# Reshaping a Small Protein Against a MerR Family Regulator

The target is a MerR family transcriptional regulator from Lactobacillaceae; the sequence shown may be one domain of it.

Target sequence: MNINEVSKKLDISKDTLRYWEKIGLLSPVKRNASGYRDYSERDANWVYYIKALRNAGMSIERLLEFVHLYLKDIDDLDRRKQLLIEQRKELQDEIAKRQETVDYLTFKIDHFEEHVMNQKDENKGE

The binder is a 63-residue miniprotein.

Starting binder sequence: MKVKTVKRENFIAIFTEIKDKYFFIVWIPDSDDYKNGKGVELDKPLTEEEMIELAEKVLKKLQ

Folding the sequences together gives this model.
């Protein structure tokens, strides 16, 4: 599979694929006889996995740590799991902040007629 | 972010520095293993000469 096919299949720009290879998030992809990248099934599956972690909000730094731990002589499964737990907590905190905004709007909606009536009374007092 | 790459016939070594962390991976392009690279723990940055020496040491252990 060439870089155009991977880019289309996985919805990842070609520049992103080249960048991930350059910084060590991907194994260097073999080149065919014409000098173009030839992605194996393993390569494409790994790209999909890295994309999934990026979509989960993992920073490049956290991804490099994840890949590095995966590639150690003894894979540190506990530390890799902890990186995912930390990312999940960050997302949970973001959800909590957005929930506060929803709660505020719910309060404003539930009291909308009361607020409108109070505004009318204040204007008449003039 | 700083990236250094050393390419040889039997390996591609990549050193990456980001936010005072150091990552060193020796990729083995012709490996059939699912894990076709080796991550190496670092506590300091490497020169290109040190990258070559470390990558060759990693490959020697695999043989």
């Amino acid at each position: 599979m060439n870089i155009n096919e991977v880019s289309k299949k996985l919805d990842i720009s070609k520049d992103t694929l080249r960048y991930w290879e350059k910084i060590g998030l991907l194994s260097p992809v073999k080149r065919n006889a014409s000098g173009y990248r030839d992605y194996s099934e393993r390569d494409a599956n790994w790209v999909y996995y890295i994309k999934a972690l990026r979509n989960a909000g993992m920073s490049i730094e956290r991804l490099l740590e994840f890949v590095h731990l995966y590639l150690k002589d003894i894979d540190d499964l506990d530390r890799r799991k902890q990186l995912l737990i930390e990312q999940r907590k960050e997302l949970q905190d973001e959800i909590a902040k957005r929930q506060e905004t929803v709660d505020y709007l719910t309060f404003k909606i539930d009291h909308f007629e009361e607020h409108v009536m109070n505004q009318k009374d204040e204007n008449k007092g003039e | 972010m700083k990236v250094k790459t050393v390419k040889r016939e039997n390996f591609i070594a990549i050193f990456t520095e980001i936010k005072d962390k150091y990552f060193f991976i020796v990729w083995i392009p012709d490996s059939d293993d699912y894990k076709n690279g080796k991550g190496v723990e670092l506590d300091k940055p490497l020169t290109e000469e040190e990258m070559i020496e470390l990558a060759e040491k990693v490959l020697k252990k695999l043989q």

The site poses a mixed chemical problem. Target residues I23, L64 and L71, on helices, and P28, on a loop, offer greasy surface. Around them sit acids (E61, E65, D73) and bases (K22, K30, R42, K72). A binder here must cover the hydrophobic parts while giving the charges suitable partners.

The starting design meets this mostly with a sheet. Binder F23 and W27, on strand 3, lie against the target: F23 on L64, E65 and H68, and W27 on L26, S27, P28 and L71. Binder K19 and K21 form salt bridges with the acids, K19 with E61 and K21 with both E61 and E65. Strand 4 and the loop after it line up along R42, L71, K72 and D73.

Nothing here has been measured in a lab: the structures are computed, and each effect is called from a prediction model's score for the interface. Each variant below is compared with the running best, which at first is the starting design. Try to guess each outcome from the chemistry before reading on.

## 1. G37→N

G37 sits on strand 4 of the binder, where it only grazes the target's L71. The substitution gives this bare position a polar side chain.

The variant is inferior by the score, so the starting design remains the running best. N37 now rests against L71, but neighboring N36 loses its hydrogen bond to S27 and its contact with R42. Binder Y34 picks up S27 instead, and the backbone hydrogen bond to R42 passes from D33 to D32. A likely reason is that a polar amide gains little from a leucine.

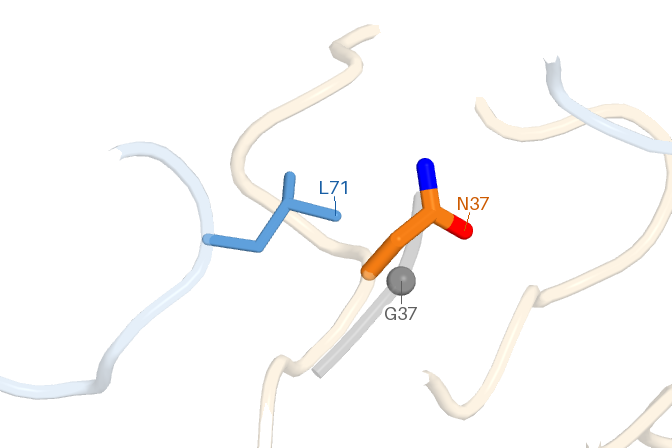
G37→N on the binder, with the old side chain in gray, the new one in orange and target residue L71 in blue. The close-ups each come from a single predicted structure, whose polar contacts are dashed; some don't hold up in repeat predictions, and the text doesn't count them.

## 2. M1→F

M1, in the loop at the start of the binder, lies against the target's I23. Phenylalanine keeps the position hydrophobic but swaps a flexible chain for an aromatic ring.

By the score, this variant underperforms the running best and is set aside. F1 keeps I23 and adds Y19, while I18 gains L64 and K19 loses its packing against E61. The added contact would suggest a gain, so the contacts do not really explain the drop. The rigid ring may simply suit this spot less well than methionine.

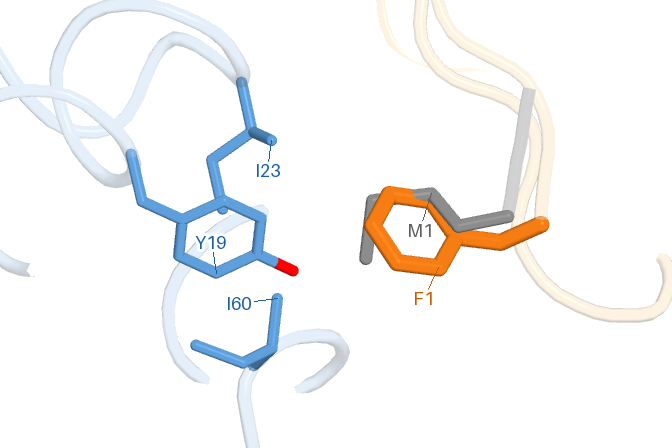
M1→F on the binder, with target residues Y19, I23 and I60.

## 3. F23→Y

F23, on strand 3, touches L64, E65 and H68 of the target. Tyrosine keeps the ring and adds a hydroxyl group.

The variant scores below the running best, which stays unchanged. Y23 touches the same three residues, but K19 and K21 both lose their packing against E61, and I18 gains L64. The extra polar group probably fits poorly in a contact that is partly greasy, though this is an inference.

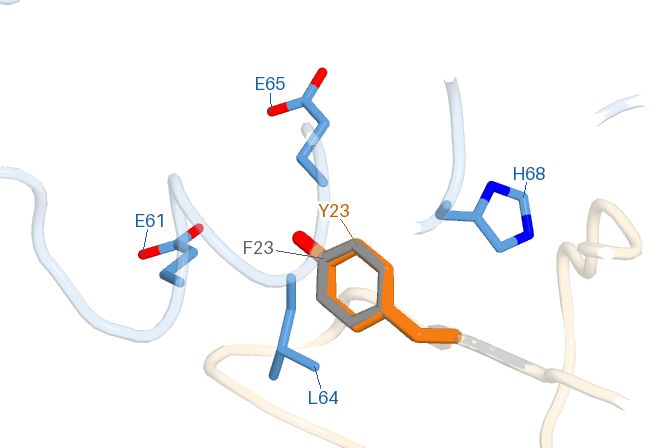
F23→Y on the binder, with target residues E61, L64, E65 and H68.

## 4. G37→M/G39→S

Both substitutions fall on strand 4. G37 grazes L71, and G39 makes a backbone-to-backbone hydrogen bond with the same target residue. One glycine receives a long hydrophobic chain, the other a small polar one.

This pair is far inferior by the score, and neither substitution is carried forward. The model does not settle on a reliable placement for the variant against the target, so there are no new contacts to interpret. Added bulk on this strand may be the trouble, but the pair cannot show which substitution does the harm.

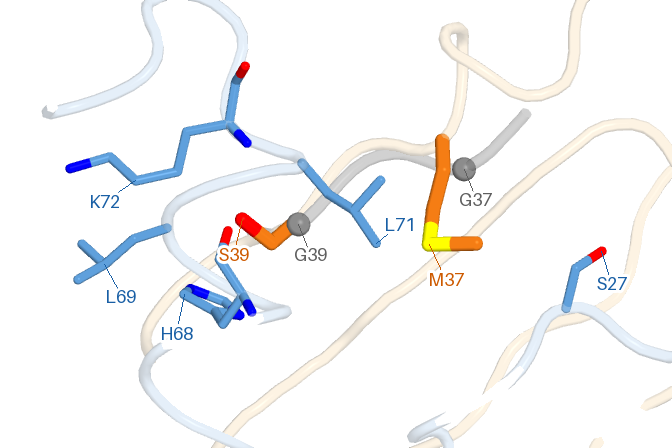
G37→M/G39→S laid onto the earlier design's pose, with target residues S27, H68, L69, L71 and K72.

## 5. D33→G/E41→D

D33, on strand 4, gives a backbone hydrogen bond to the target's R42. E41, in the loop after that strand, forms a salt bridge with K72. The first substitution removes a side chain and its charge; the second keeps the charge on a shorter chain.

The pair outperforms the starting design in silico and becomes the running best. D41 holds the salt bridge with K72, also packs against it, and adds a hydrogen bond to H68. G33 only grazes K30, and its bond to R42 is gone. Elsewhere, K35 trades its contacts with Y70 for a salt bridge with D43, and I25 reaches G24. The shorter acid seems to suit K72 and H68, but the two substitutions arrive together and the credit cannot be divided.

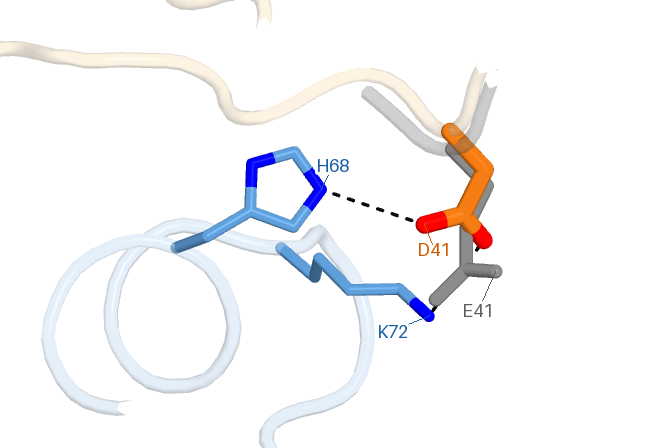
E41→D on the binder, with target residues H68 and K72.

## 6. K38→R

K38, on strand 4, forms a salt bridge with the target's D73. Arginine carries the same positive charge on a different head group.

The score hardly moves, and the running best keeps its lysine. R38 makes the same salt bridge with D73. The likely reading is that this acid asks for a positive charge and is served about equally by either residue.

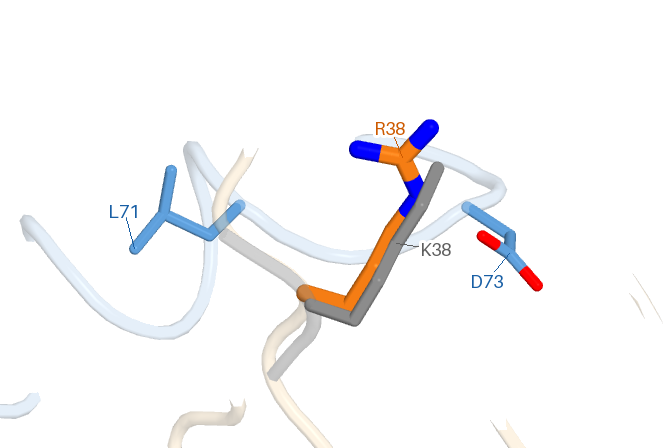
K38→R on the binder, with target residues L71 and D73.

## 7. F23→L

Position 23 comes up again, with phenylalanine still touching L64, E65 and H68. Leucine is hydrophobic too, but smaller and without a ring.

This variant is inferior by the score, and F23 stays. L23 holds on to L64 and H68 but loses E65. K21 no longer packs against E61, and T16 loses its hydrogen bond to the backbone of I23. A smaller side chain probably covers this patch less completely.

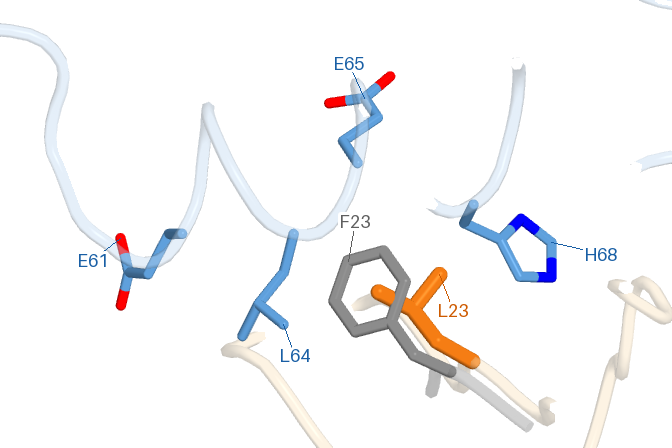
F23→L on the binder, with target residues E61, L64, E65 and H68.

## 8. T5→W

T5, on strand 1, just brushes the target's K22. Tryptophan puts a large aromatic surface in its place.

In silico, the variant performs on a par with the running best, so it is not adopted. W5 makes many new contacts: it packs on E21, K22 and P28, and its side chain hydrogen-bonds to the backbone of K22. Meanwhile I25 loses G24 and W27 loses L26. The gains at the edge may be offset by those losses, a reminder that more contact need not mean a better score.

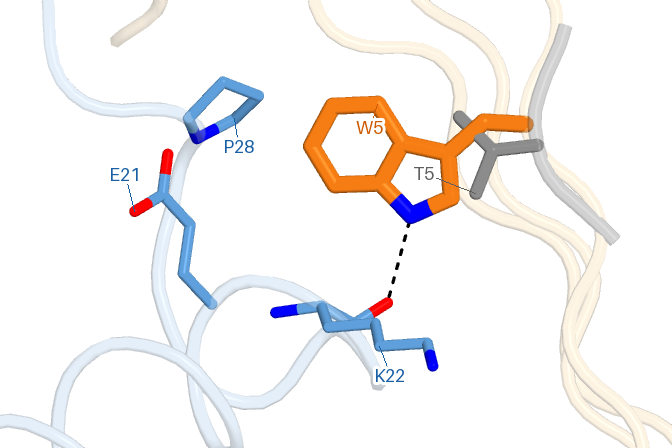
T5→W on the binder, with target residues E21, K22 and P28.

## 9. F24→L

F24 is next to F23 on strand 3, yet it makes only marginal contact with the target, at H68. The substitution removes its aromatic ring.

The variant scores far below the running best and is dropped. L24 is just as marginal at H68, so its own contacts do not explain so large a fall. The damage shows elsewhere: V3 loses K22, T16 loses its hydrogen bond to the backbone of I23, and K19 loses its packing on E61. Perhaps the larger ring helps support the binder itself, but the contacts cannot confirm that.

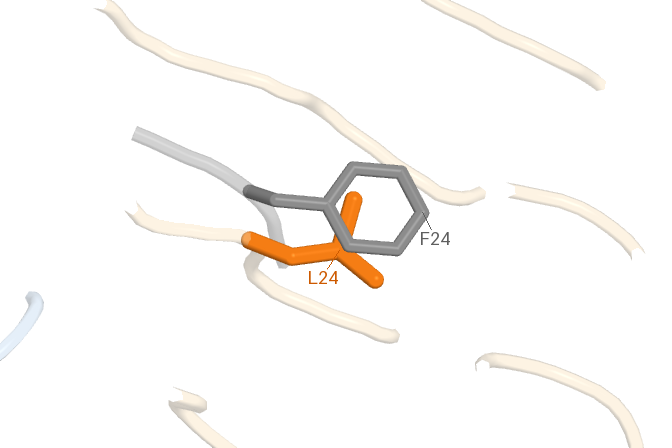
F24→L on the binder, with no target residue close enough to be drawn.

## 10. K35→Y

In the running best, K35 on strand 4 packs against the target's R42 and forms a salt bridge with D43. Tyrosine gives up the positive charge for an aromatic ring.

The variant is superior by the score and becomes the new running best, now carrying D33→G, E41→D and K35→Y. Y35 lies against P28, and the salt bridge with D43 is gone. Neighboring Y34 moves from P28 to K30 and S40, and the backbone of D32 hydrogen-bonds to K30. Aromatic rings pack well on proline, which may outweigh the lost charge pair.

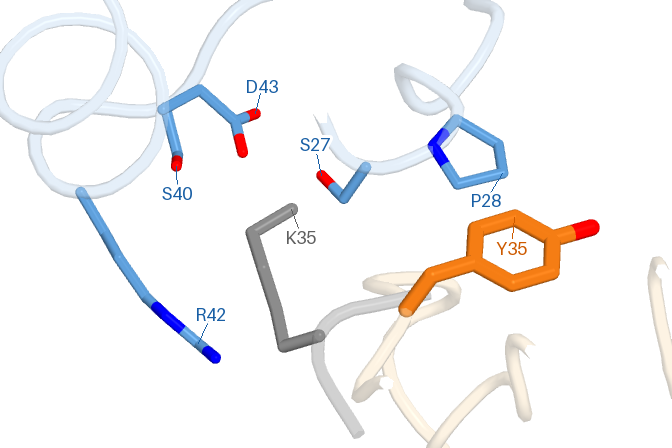
K35→Y on the binder, with target residues S27, P28, S40, R42 and D43.

## 11. W27→Y/N36→H

W27, on strand 3, covers L26, S27, P28 and L71 of the target. N36, on strand 4, hydrogen-bonds to R42. The pair puts a smaller aromatic at 27 and an imidazole ring at 36.

Neither gain nor loss shows in the score, and the running best stands. Y27 keeps S27 and P28, loses L26 and L71, and gains a side-chain hydrogen bond to the backbone of G24. H36 only skims R42. The new bond may make up for some of the lost packing, but the pair does not reveal what either substitution does alone.

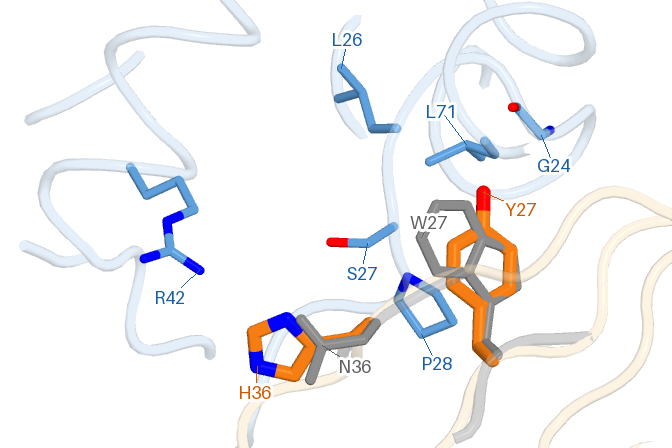
W27→Y/N36→H on the binder, with target residues G24, L26, S27, P28, R42 and L71.

## 12. A55→G

A55 lies on the binder's helix and has no steady contact with the target. Glycine removes its one methyl group.

The score stays level, and alanine is kept. G55 does not touch the target either, though the backbone of Y35 now hydrogen-bonds to R42. So small a change this far from the interface would be expected to matter little.

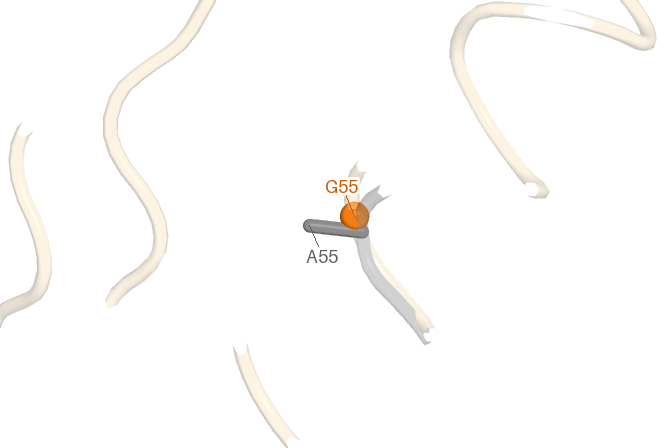
A55→G on the binder, with no target residue close enough to be drawn.

## 13. K38→R

This substitution returns on a new background, one that carries Y35. K38 still forms its salt bridge with the target's D73.

Again the variant matches the running best by the score, and lysine remains. R38 keeps the salt bridge, and the backbone of Y35 gains a hydrogen bond to R42. The earlier reading holds: the positive charge seems to matter more than which residue carries it.

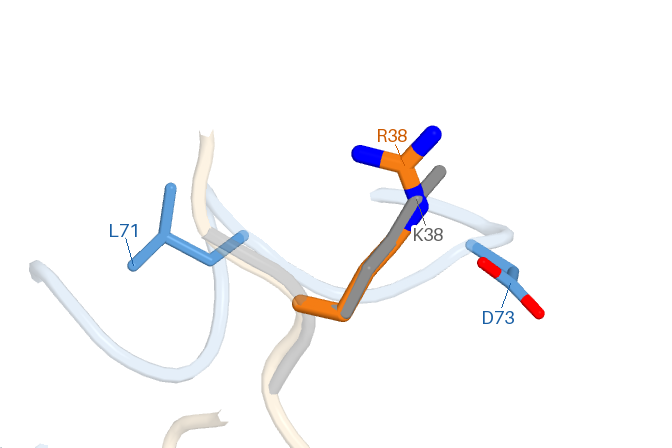
K38→R on the running best that carries Y35, with target residues L71 and D73.

## 14. K7→E

K7, on strand 1, has no steady contact with the target. Glutamate reverses its charge.

The outcome is a tie in silico, and K7 stays. E7 also makes no steady contact, while the backbone of Y35 again picks up R42. With no close partner on the target, even a reversed charge probably has little to act on.

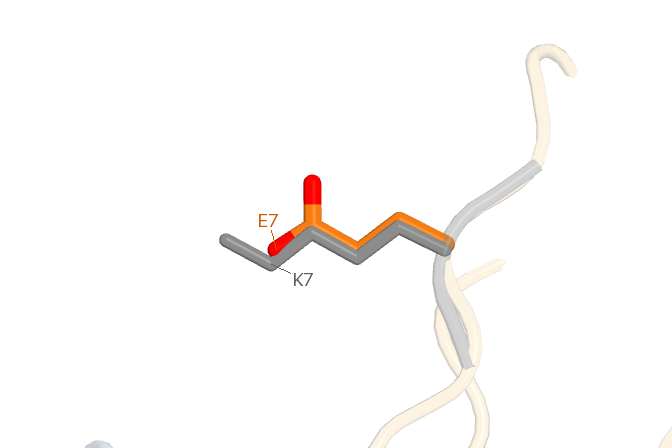
K7→E on the binder, with no target residue close enough to be drawn.

## 15. Y34→N/K38→R

Y34, on strand 4, packs on K30 and S40 of the target, and K38 pairs with D73. The variant replaces the aromatic ring with a small amide and the lysine with arginine.

The score is essentially unchanged, so the running best is too. N34 only grazes K30, and R38 makes just slight contact with L71 and D73, without the salt bridge. The hydrogen bonds from D32 to K30 and from D41 to H68 also disappear. Such losses would suggest a lower score, and the contacts do not explain why it holds.

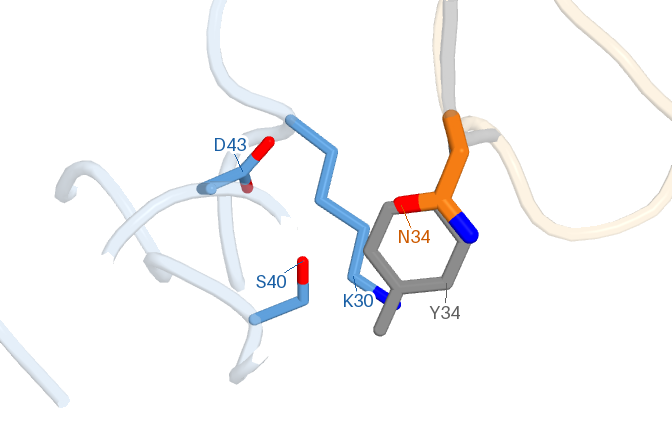
Y34→N on the binder, with target residues K30, S40 and D43.

## 16. M1→L/I14→L

M1 now touches both I23 and I60 of the target. I14, on strand 2, sits at the margin of E21, K22, I23 and G24. Both positions receive leucine and stay hydrophobic.

The variant scores level with the running best and is not carried forward. L1 keeps I23 but loses I60, L14 remains marginal, and I25 loses G24. Exchanging one aliphatic side chain for another probably changes the chemistry too little to register.

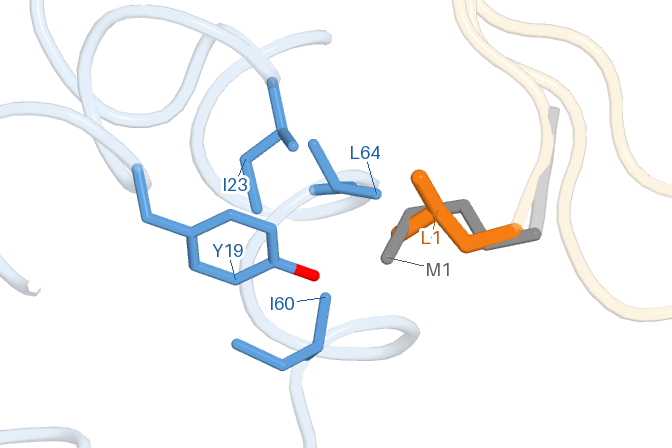
M1→L on the binder, with target residues Y19, I23, I60 and L64.

## 17. I18→V/G37→W

I18, on strand 2, packs against the target's E61, and G37 still only grazes L71. Valine trims the first side chain slightly; tryptophan places a very large one where there was none.

The variant falls far below the running best by the score, and both substitutions are discarded. V18 keeps its contact with E61, while W37 packs on W46 and L71. Since the contact at 18 survives, the bulk at 37 is the likelier culprit, though the pair does not prove it.

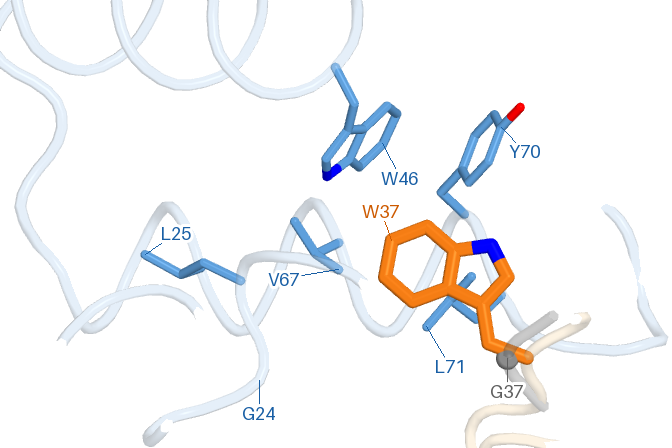
G37→W on the binder, with target residues G24, L25, W46, V67, Y70 and L71.

## 18. K19→H/F23→M

K19, in the loop before strand 3, packs on E61 of the target and forms a salt bridge with it. F23 covers L64, E65 and H68. Histidine is less reliably charged than lysine, and methionine is hydrophobic but has no ring.

The variant underperforms in silico, and the running best stays as it is. H19 barely reaches E61, and the salt bridge is lost. M23 keeps L64 and H68 but not E65. K21 also loses its packing and salt bridge with E61 and ends up near the like-charged R79. Weaker pairing with E61 and the missing ring could both contribute; their shares cannot be separated.

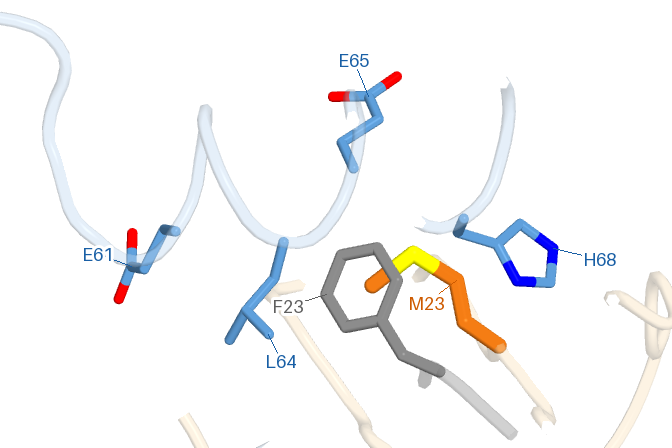
F23→M on the binder, with target residues E61, L64, E65 and H68.

## The best design and what this target wants

The overall best is the running best from K35→Y. It differs from the start by D33→G, E41→D and K35→Y, and it is superior to the start by the score.

Final binder sequence: MKVKTVKRENFIAIFTEIKDKYFFIVWIPDSDGYYNGKGVDLDKPLTEEEMIELAEKVLKKLQ

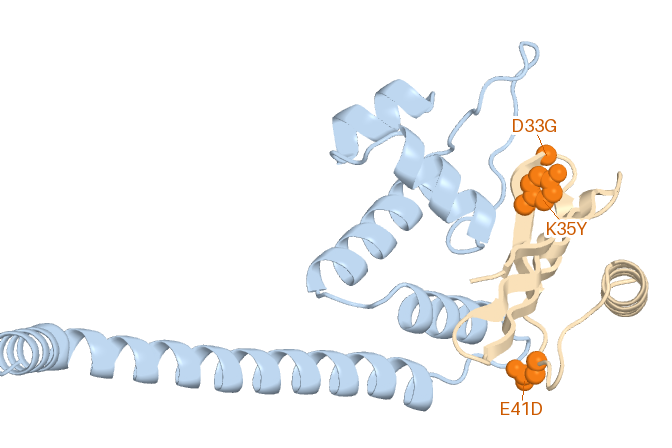
The whole final complex, with the target in pale blue, the binder in pale orange and the side chains that differ from the start as orange spheres.

The predictions favor a phenylalanine at binder position 23, set against target L64, E65 and H68. Tyrosine and leucine each score lower there, and so does methionine, though it was tried only alongside K19→H. Phenylalanine at 24 also looks worth keeping, despite its slight contact with the target.

Near P28, an aromatic ring at 35 is favored over lysine. Position 27 also covers P28 and may accept tyrosine for tryptophan, but that was seen only together with N36→H.

For the charges, keep a base at 38 for D73; lysine and arginine score alike. Lysines at 19 and 21 suit the acids E61 and E65 on chemical grounds, but neither was tested alone. Aspartate at 41 pairs well with K72 and H68 in the model, yet its benefit cannot be separated from that of glycine at 33.

Avoid side chains at position 37. Asparagine alone scores lower, and the variants carrying methionine or tryptophan there fall much further, each with a second substitution. At position 1, avoid phenylalanine; methionine is the safer choice, and leucine appears tolerated alongside I14→L.

Finally, expect little from positions 7 and 55, which do not steadily touch the target, and do not count contacts as gains in themselves: tryptophan at 5 adds several and leaves the score where it was.